# Recognition of a peptidyl-prolyl isomerase by a minibinder

A phenylalanine on a short helix, flanked by polar residues, was the landmark of this site on a peptidyl-prolyl cis-trans isomerase from Pseudomonadota. Facing it was a 90-residue minibinder. Nothing was measured in a laboratory: every structure and every outcome was a computed prediction.

Target sequence: MKKFTLSLASSVVIASLLTACGGGSDSGDSGGTPTPPPTPEPTPELAQDYCYTMSTSMGDIGLAIDTTNTPITGENFKQYVDAGFYDGLIFHRVIHQFMVQTGGFKPGLIYSEGNDPIVNESAVGFSNLRGTLSMARGSAANSASSQFFINSVDNEFLDKANAQDGYGYAVFGQVFEGIEVVDQMDIVDTANAVSDNSGTFQDVPVEDIVISSISEITCPAT

Starting binder sequence: MKKKKLKLEDGISVFAFATSPERVILVVVVEDEEGKTVYYGMLLKGKLLKLWGIDEDISDEEREKLKELLKEVVEEYKEEIKELAEEVKE

Folding the sequences together gives this model.
């Protein structure tokens, strides 16, 4: 477990930032026209390649998974679903006004070990907007395996372009139905909890939120 | 979303991300010889309500130090944080 020491020295840090303030423009002057700079490629839209109903103790959530733009991440999720890996797992970490996280623990915080970690596909540039699914991971960029979270609000600070760890979090799907179930999860009572095998967990729902199944369905018409 | 770097000293940087007029995420980056560790704090309506890390095991000692740092940053940069949040469209 990492330790750190915070200095209390009052150093004012002057930072010149390029603001990402939504008026996105270079202040280019075009008098004597060089070749325009390359236009950034647009981020593709999330595909709906495989769709699922995730049935939980708090209700059903419809998920659409992108295996076109995030093929490693999307296929990884599909493999866990096909194996029944998520059945009986809990949402073990819920933070109000942020996200709900699952895919790693059974009731009692009993760890379910996933497959080998996958590469982080955050470079695609999908934004961690409300209702998107993103891979949970440790500090290493390529450390995600089975755990994922659903953004309950817009969390653009997690996007690769904004991430202060330089990696960001890989969005690979979205909720197309049942976002109100996510909102109900987002506000549940939580507490610290202790696992017999792995120490203290924070932000654990007091009453377990359990995935009963994730079942493939036909994707909705777009 | 609007962002601003607020504080940097001796391997510690704090960034503010205004994600709505009422919600600001403070991102603390601690860099040492082992690498970067990232922590998060949430301001909701100007009040620091939540602290978390990538790993869920923030020790009580780390939490208290982080809380003290972020309270100082919020007080020192109160007007800058407020202005940043006001620039966000809902």
């Amino acid at each position: 477990m990492k330790k750190f020491t915070l200095s209390l020295a009052s150093s004012v840090v002057i930072a010149s930032l390029l603001t990402a303030c939504g008026g996105g423009s270079d202040s280019g002057d075009s008098g004597g026209t060089p070749t325009p700079p390359p236009t950034p490629e647009p981020t593709p839209e999330l595909a709906q390649d495989y769709c699922y109903t995730m049935s939980t103790s708090m209700g059903d959530i419809g998920l659409a998974i992108d295996t076109t733009n995030t093929p490693i991440t999307g296929e990884n999720f599909k493999q866990y679903v096909d194996a029944g890996f998520y059945d009986g797992l809990i949402f073990h970490r819920v933070i109000h006004q942020f996200m709900v996280q699952t895919g790693g623990f059974k009731p009692g915080l009993i760890y379910s070990e996933g497959n080998d970690p996958i590469v982080n596909e955050s470079a695609v540039g999908f934004s961690n907007l409300r209702g998107t699914l993103s891979m949970a991971r440790g500090s290493a960029a390529n450390s995600a395996s089975s755990q994922f979270f659903i953004n309950s609000v817009d969390n653009e600070f997690l996007d690769k372009a904004n991430a202060q760890d330089g990696y960001g979090y890989a969005v690979f799907g979205q909720v197309f139905e049942g976002i109100e179930v996510v909102d109900q999860m987002d506000i549940v009572d939580t507490a610290n909890a202790v696992s017999d095998n792995s120490g203290t967990f924070q932000d654990v729902p007091v009453e377990d939120i359990v995935i009963s199944s994730i079942s493939e369905i036909t994707c909705p018409a777009t | 979303m609007k962002k601003k770097k607020l504080k940097l000293e001796d391997g510690i940087s704090v960034f503010a991300f205004a994600t709505s007029p009422e919600r600001v995420i403070l991102v603390v980056v601690v860099e040492d010889e082992e690498g970067k560790t990232v922590y998060y704090g949430m301001l909701l309506k100007g009040k620091l309500l939540k602290l978390w890390g990538i790993d869920e095991d923030i020790s009580d000692e780390e939490r208290e130090k982080l809380k003290e740092l972020l309270k100082e940053v919020v007080e020192e940069y109160k007007e800058e944080i407020k202005e940043l949040a006001e620039e966000v469209k809902e």

Each candidate was made from the working design, the best binder up to that point, and its mutations were carried forward only if it improved on that design.

## The binder's first strand and the target's N-terminal segment

With M1K+E62M present, the binder's predicted hold on the target stayed about the same. Binder Met1 had rested against target Glu156, Asn162 and the landmark Phe157, and binder Glu62 against target Phe4. Neither replacement found a lasting partner, but the binder shifted and made contacts elsewhere that may have compensated.

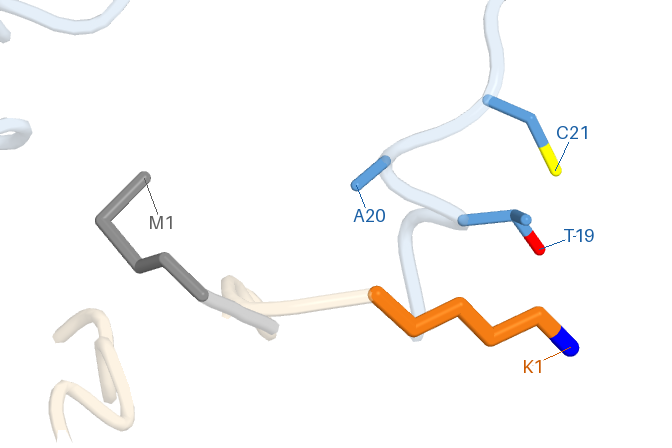
M1K near target Thr19, Ala20 and Cys21, with the old binder overlaid on the new pose, the old side chain gray, the new one orange and target residues blue. Throughout, dashed lines are the polar contacts of just the one model drawn; the text counts only contacts that most of the models share.

When introduced into the binder, L8Y+D32P impaired predicted binding. Position 8 had no stable target contact in either form, and position 32 merely went from grazing target Lys3 to grazing Leu6. The binder moved, and its Gly53 lost a backbone hydrogen bond to target Arg93. Proline may have distorted its strand, although the mutations were not tested separately.

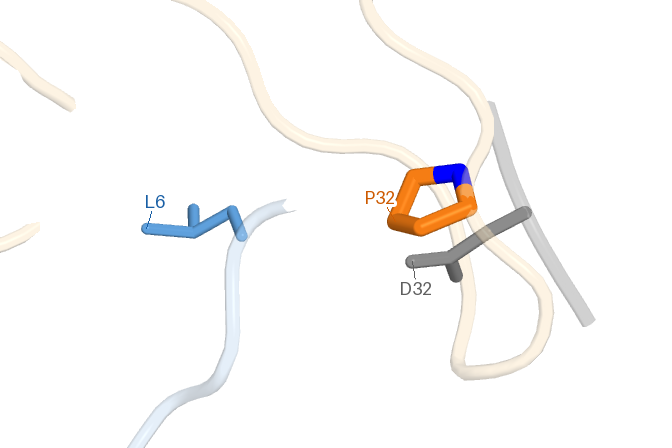
D32P beside target Leu6, with the old binder overlaid on the new pose.

## The polar groups and loops around target Phe157

Set against the working design, R23A+E62Q was far inferior in modelled binding. Binder Arg23 had hydrogen-bonded to target Asn155 and to the backbone of Gln97 and Asp154, and alanine kept none of these bonds. Gln62 lost the contact with target Phe4, but that loss had been tolerated earlier, making the missing arginine the likelier cause.

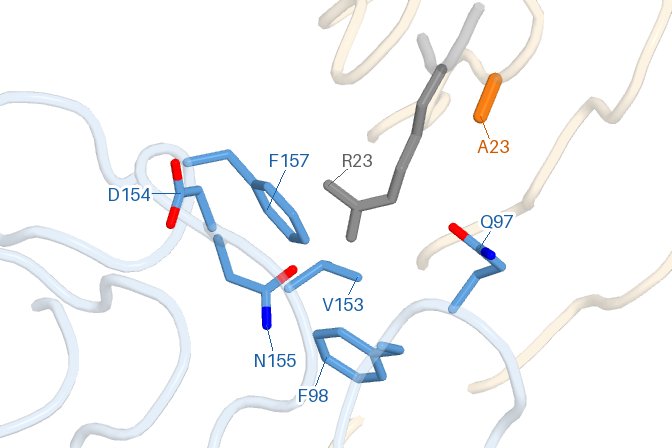
R23A with target Gln97, Asp154 and Asn155.

In plain terms, D57P looked like a draw in the predictions. The binder's aspartate had only skirted the target around Thr200 and Phe201, whereas proline settled against target Gln202. The added packing, in a shifted pose, brought no clear advantage.

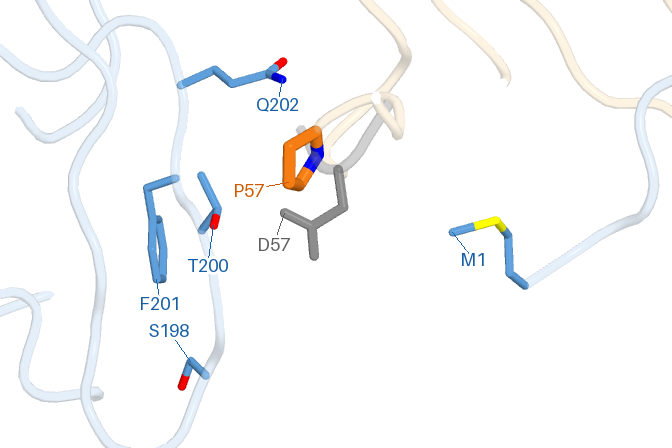
D57P with target Thr200, Phe201 and Gln202.

L6F+Y40M probably left the binder holding less tightly, according to the calculation. Binder Tyr40 had lain against target Phe157 and Leu158, while methionine reached only Phe157. Binder position 6 gave up just a glancing contact with target Val13. An aromatic ring at 40 may suit the hydrophobic patch better than a flexible chain, but either mutation could have been responsible.

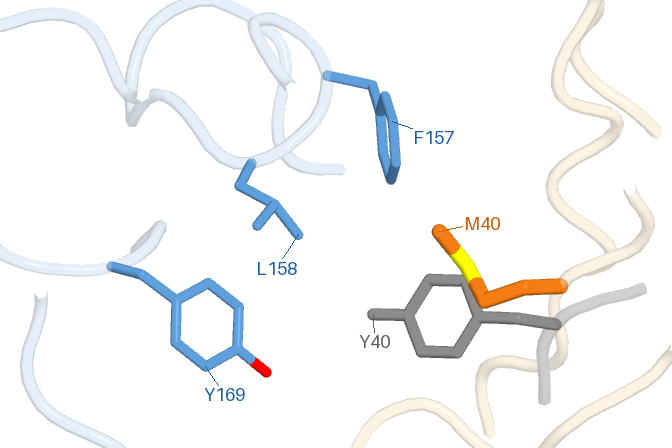
Y40M with target Phe157, Leu158 and Tyr169.

With E62F in place, the predicted grip was essentially unchanged. The new ring did not take over glutamate's contact with target Phe4, and binder Ile58 lost its backbone hydrogen bond to target Gln202. Packing from position 62 appeared dispensable.

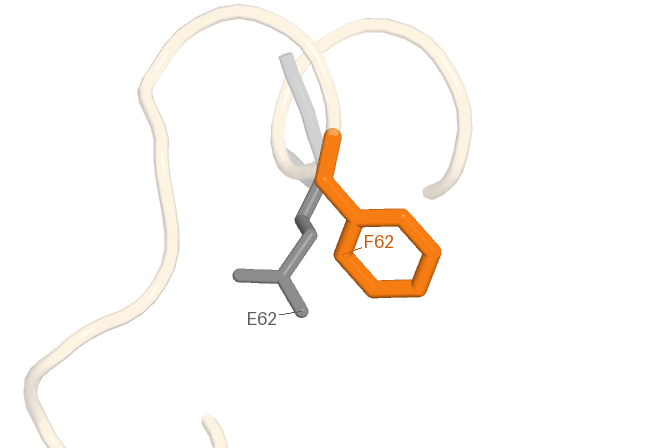
E62F, with the old binder overlaid on the new pose and no target residue near enough to draw.

Introducing R23K had no appreciable effect on computed binding. Lysine kept the hydrogen bond to the backbone of target Gln97 but gave up those to Asp154 and Asn155, while binder Glu56 gained one to target His92. Taken with the alanine candidate, this suggested that a long, positively charged donor could suffice here.

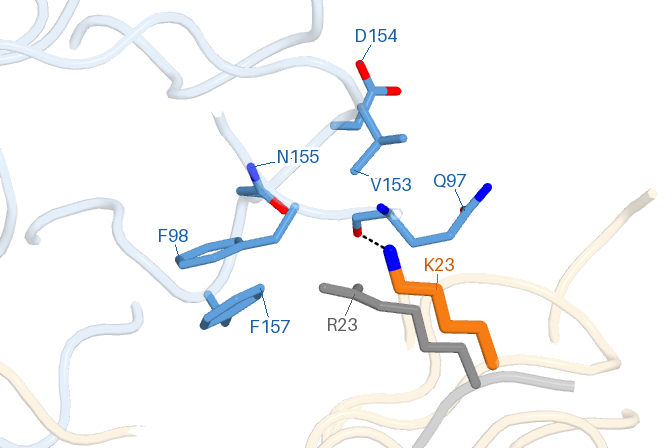
R23K with target Gln97, Asp154 and Asn155.

## The start of the target helix and the strand bearing Arg93

Compared with the working design, T19E+G53K was far superior in predicted binding, and it became the new working design. Binder Thr19 had only brushed target Phe157. Glutamate lay along target Asn155, Glu156 and Phe157 and hydrogen-bonded to the backbone of Glu156 and Phe157. The first turn of a helix exposes amide groups that suit a carboxylate, which may have outweighed the like charge of target Glu156. Binder Lys53 kept glycine's backbone bond to target Arg93. The gain could not be assigned to either mutation alone.

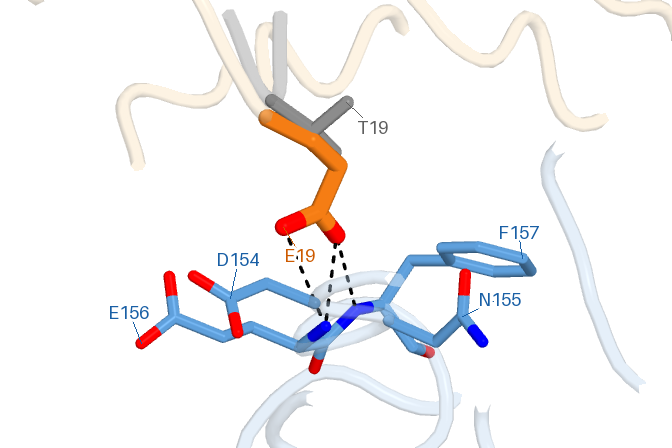
T19E with target Asp154, Asn155, Glu156 and Phe157.

Frankly, D10V+E19L looked like a large step backward in the predictions. Binder Leu19 still touched target Phe157, but its hydrocarbon side chain could not hydrogen-bond to the helix backbone. Binder Val10 only grazed target Leu8, so the lost bonds offered the simpler explanation.

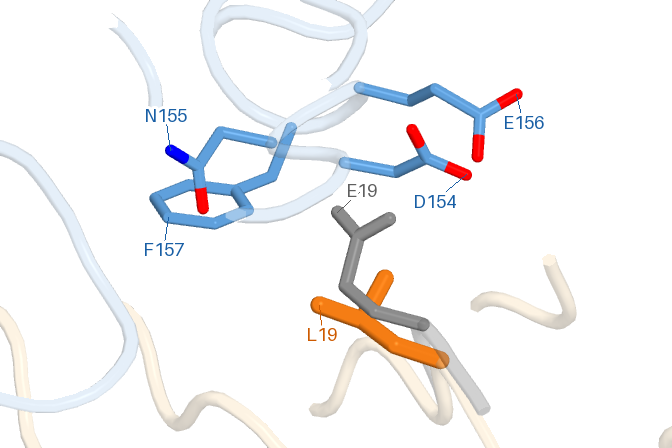
E19L with target Asn155, Glu156 and Phe157.

E19N+K50L was expected to leave the binder attached far less tightly. Binder Asn19, shorter and neutral, bonded to the backbone of target Asp154 instead of the helix. Leucine at 50 lost lysine's salt bridge to target Asp203 and its packing against Ile95. In the shifted pose, binder Trp52 also left target Ile95 and Phe98, so either mutation could have been costly.

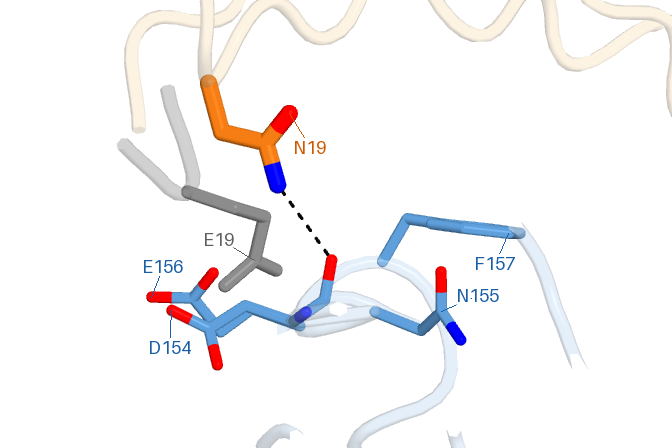
E19N with target Asp154, Glu156 and Phe157.

Once K53D was present, the modelled hold loosened. The backbone bond to target Arg93 survived, but binder Ile54 parted from target Phe98, and binder Asp57 and Ile58 from target Gln202. The side chain at 53 therefore mattered, perhaps because another negative charge unsettled an already acidic binder loop.

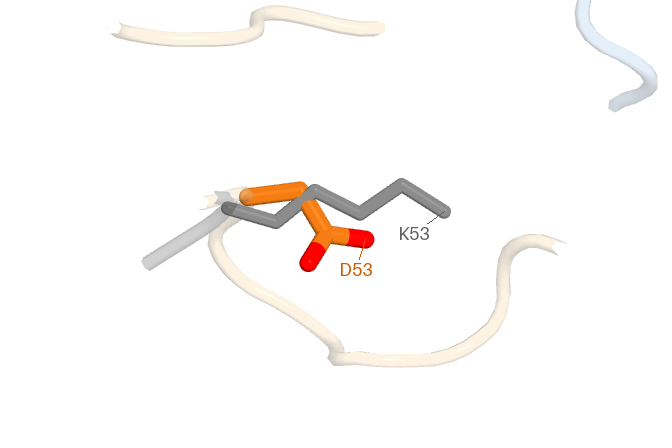
K53D, with no target residue near enough to draw.

When introduced, W52F improved predicted binding, and it joined T19E+G53K in the working design. Tryptophan had contacted target Ile95 and Phe98, whereas phenylalanine kept only Phe98. Meanwhile, binder Ile54 gained packing against target Leu158, and binder Asp55 against target Tyr169. The smaller ring may have let the adjoining loop seat more closely.

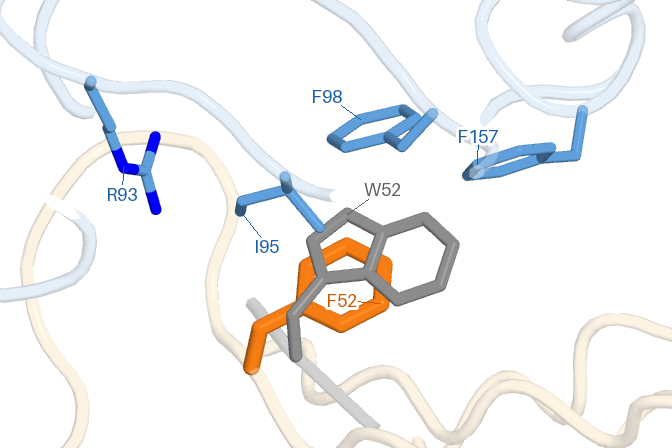
W52F with target Arg93, Ile95, Phe98 and Phe157.

Judged against this working design, E19T+E56G was inferior in computed binding. Threonine at 19 lost the hydrogen bonds to the target helix. Binder Gly56 gained a backbone bond to target Arg93, but neighbouring Asp55 lost its salt bridge to target Arg137 and its hydrogen bond to Tyr169. Losses in either region could have explained the decline.

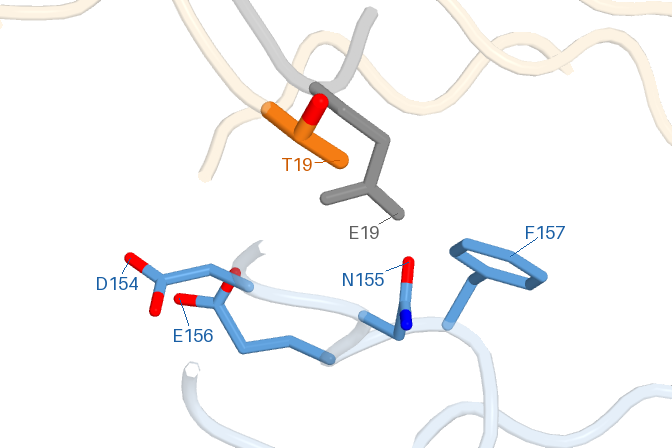
E19T with target Asp154, Glu156 and Phe157.

## The binder's first and fourth strands and the rim of the interface

On balance, M42Q looked like an even trade in the predictions. Methionine's packing against target Gln97 gave way to a hydrogen bond from glutamine to the backbone of target His96. The position seemed to accept either polar or nonpolar chemistry, and methionine stayed.

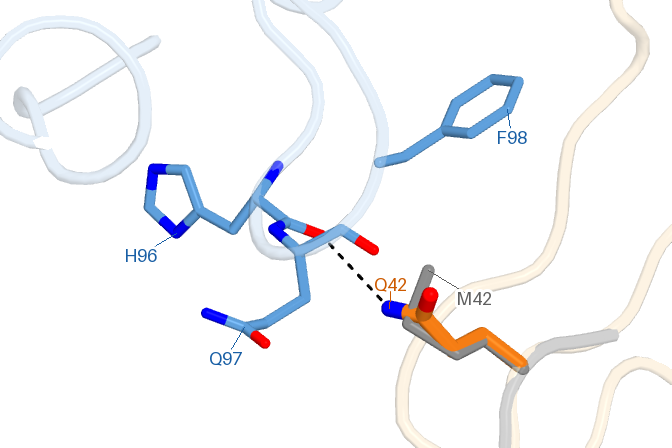
M42Q with target His96, Gln97 and Phe98.

K3N probably left the binder holding just as tightly, as modelled. Binder Lys3 had hydrogen-bonded to target Asn162, and the shorter asparagine found no steady partner. That bond apparently contributed little.

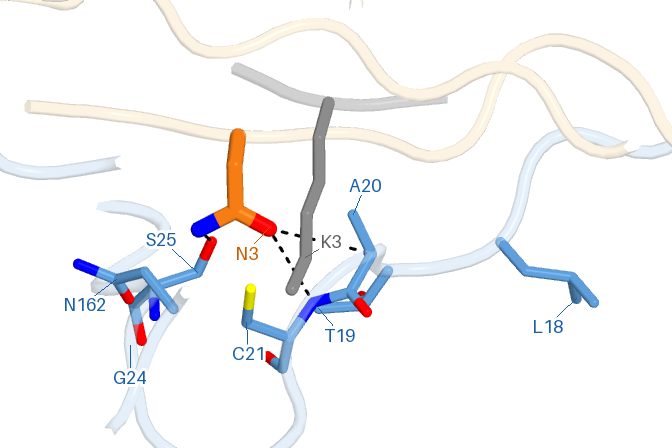
K3N with target Leu18, Thr19, Ala20 and Asn162.

With E34D+E61A present, predicted binding held level. Binder Glu34 had only brushed target Met1 and Lys2, and binder Glu61 only target Met1. Neither shorter replacement engaged the target, but there had been little to lose.

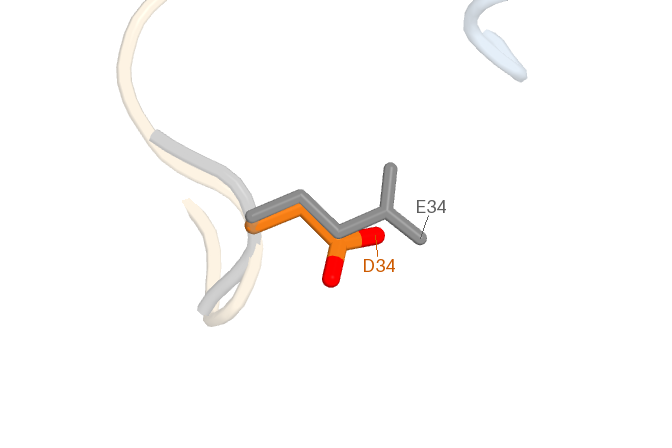
E34D, with the old binder overlaid on the new pose and no target residue near enough to draw.

Introducing K3V+K7E made no clear difference to computed binding. Valine, like asparagine, gave up the bond to target Asn162. The charge reversal at binder position 7 involved no lasting target contact before or after.

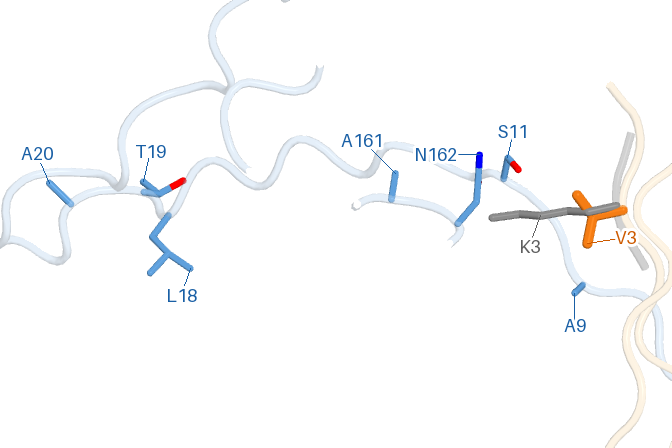
K3V with target Ala9, Ser11, Ala161 and Asn162.

Set beside the working design, Y39R was far inferior in predicted binding. Binder Tyr39 had nestled against target Phe4. The mutant could not be placed reliably on the target, so its contacts were unknown. Replacing an aromatic ring with a charged chain may have disrupted that hydrophobic pairing or the binder's own fold.

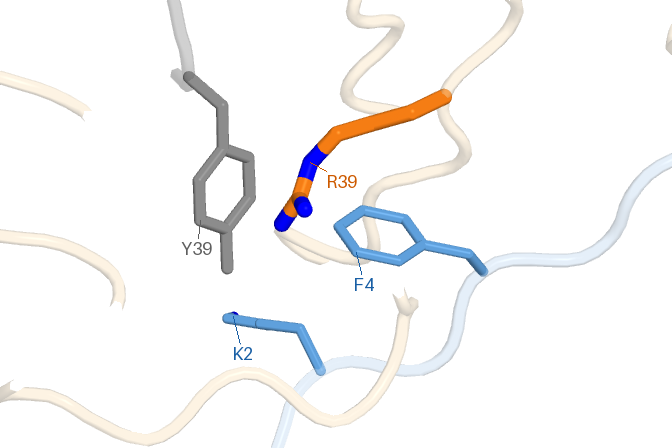
Y39R with target Lys2 and Phe4, the variant overlaid on the earlier design's pose.

## The interface as a whole

The best design carried T19E+W52F+G53K. Its predicted binding was far better than that of the starting binder, and its interface was modelled with confidence.

Final binder sequence: MKKKKLKLEDGISVFAFAESPERVILVVVVEDEEGKTVYYGMLLKGKLLKLFKIDEDISDEEREKLKELLKEVVEEYKEEIKELAEEVKE

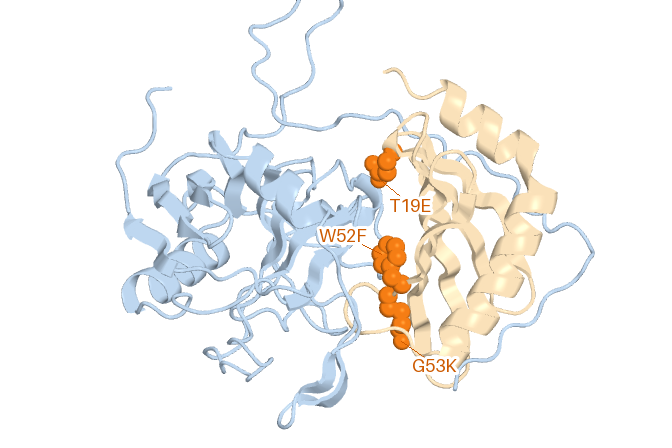
The whole final complex, with the target pale blue, the binder pale orange and side chains that differ from the start as orange spheres.

The predictions favored a binder that surrounded target Phe157 with nonpolar side chains, here Phe17, Ile25 and Tyr40, while satisfying the nearby target backbone. Glutamate at binder position 19 suited the start of the target helix, although it was never varied alone, and arginine or lysine at 23 served the backbone of target Gln97. Beside target Phe98, the binder did better with phenylalanine than tryptophan at 52, and with lysine than aspartate at 53. The favored design also kept its Tyr39 against target Phe4, and salt bridges from its Lys50 and Asp55 to target Asp203 and Arg137, respectively.

Binder positions 3, 7, 34, 42, 57, 61 and 62 tolerated the substitutions tried. The predictions argued most directly against arginine at 39 and aspartate at 53. On the weaker evidence of paired mutations, they also discouraged removing the carboxylate at 19, the positive charge at 23 or 50, or the aromatic ring at 40.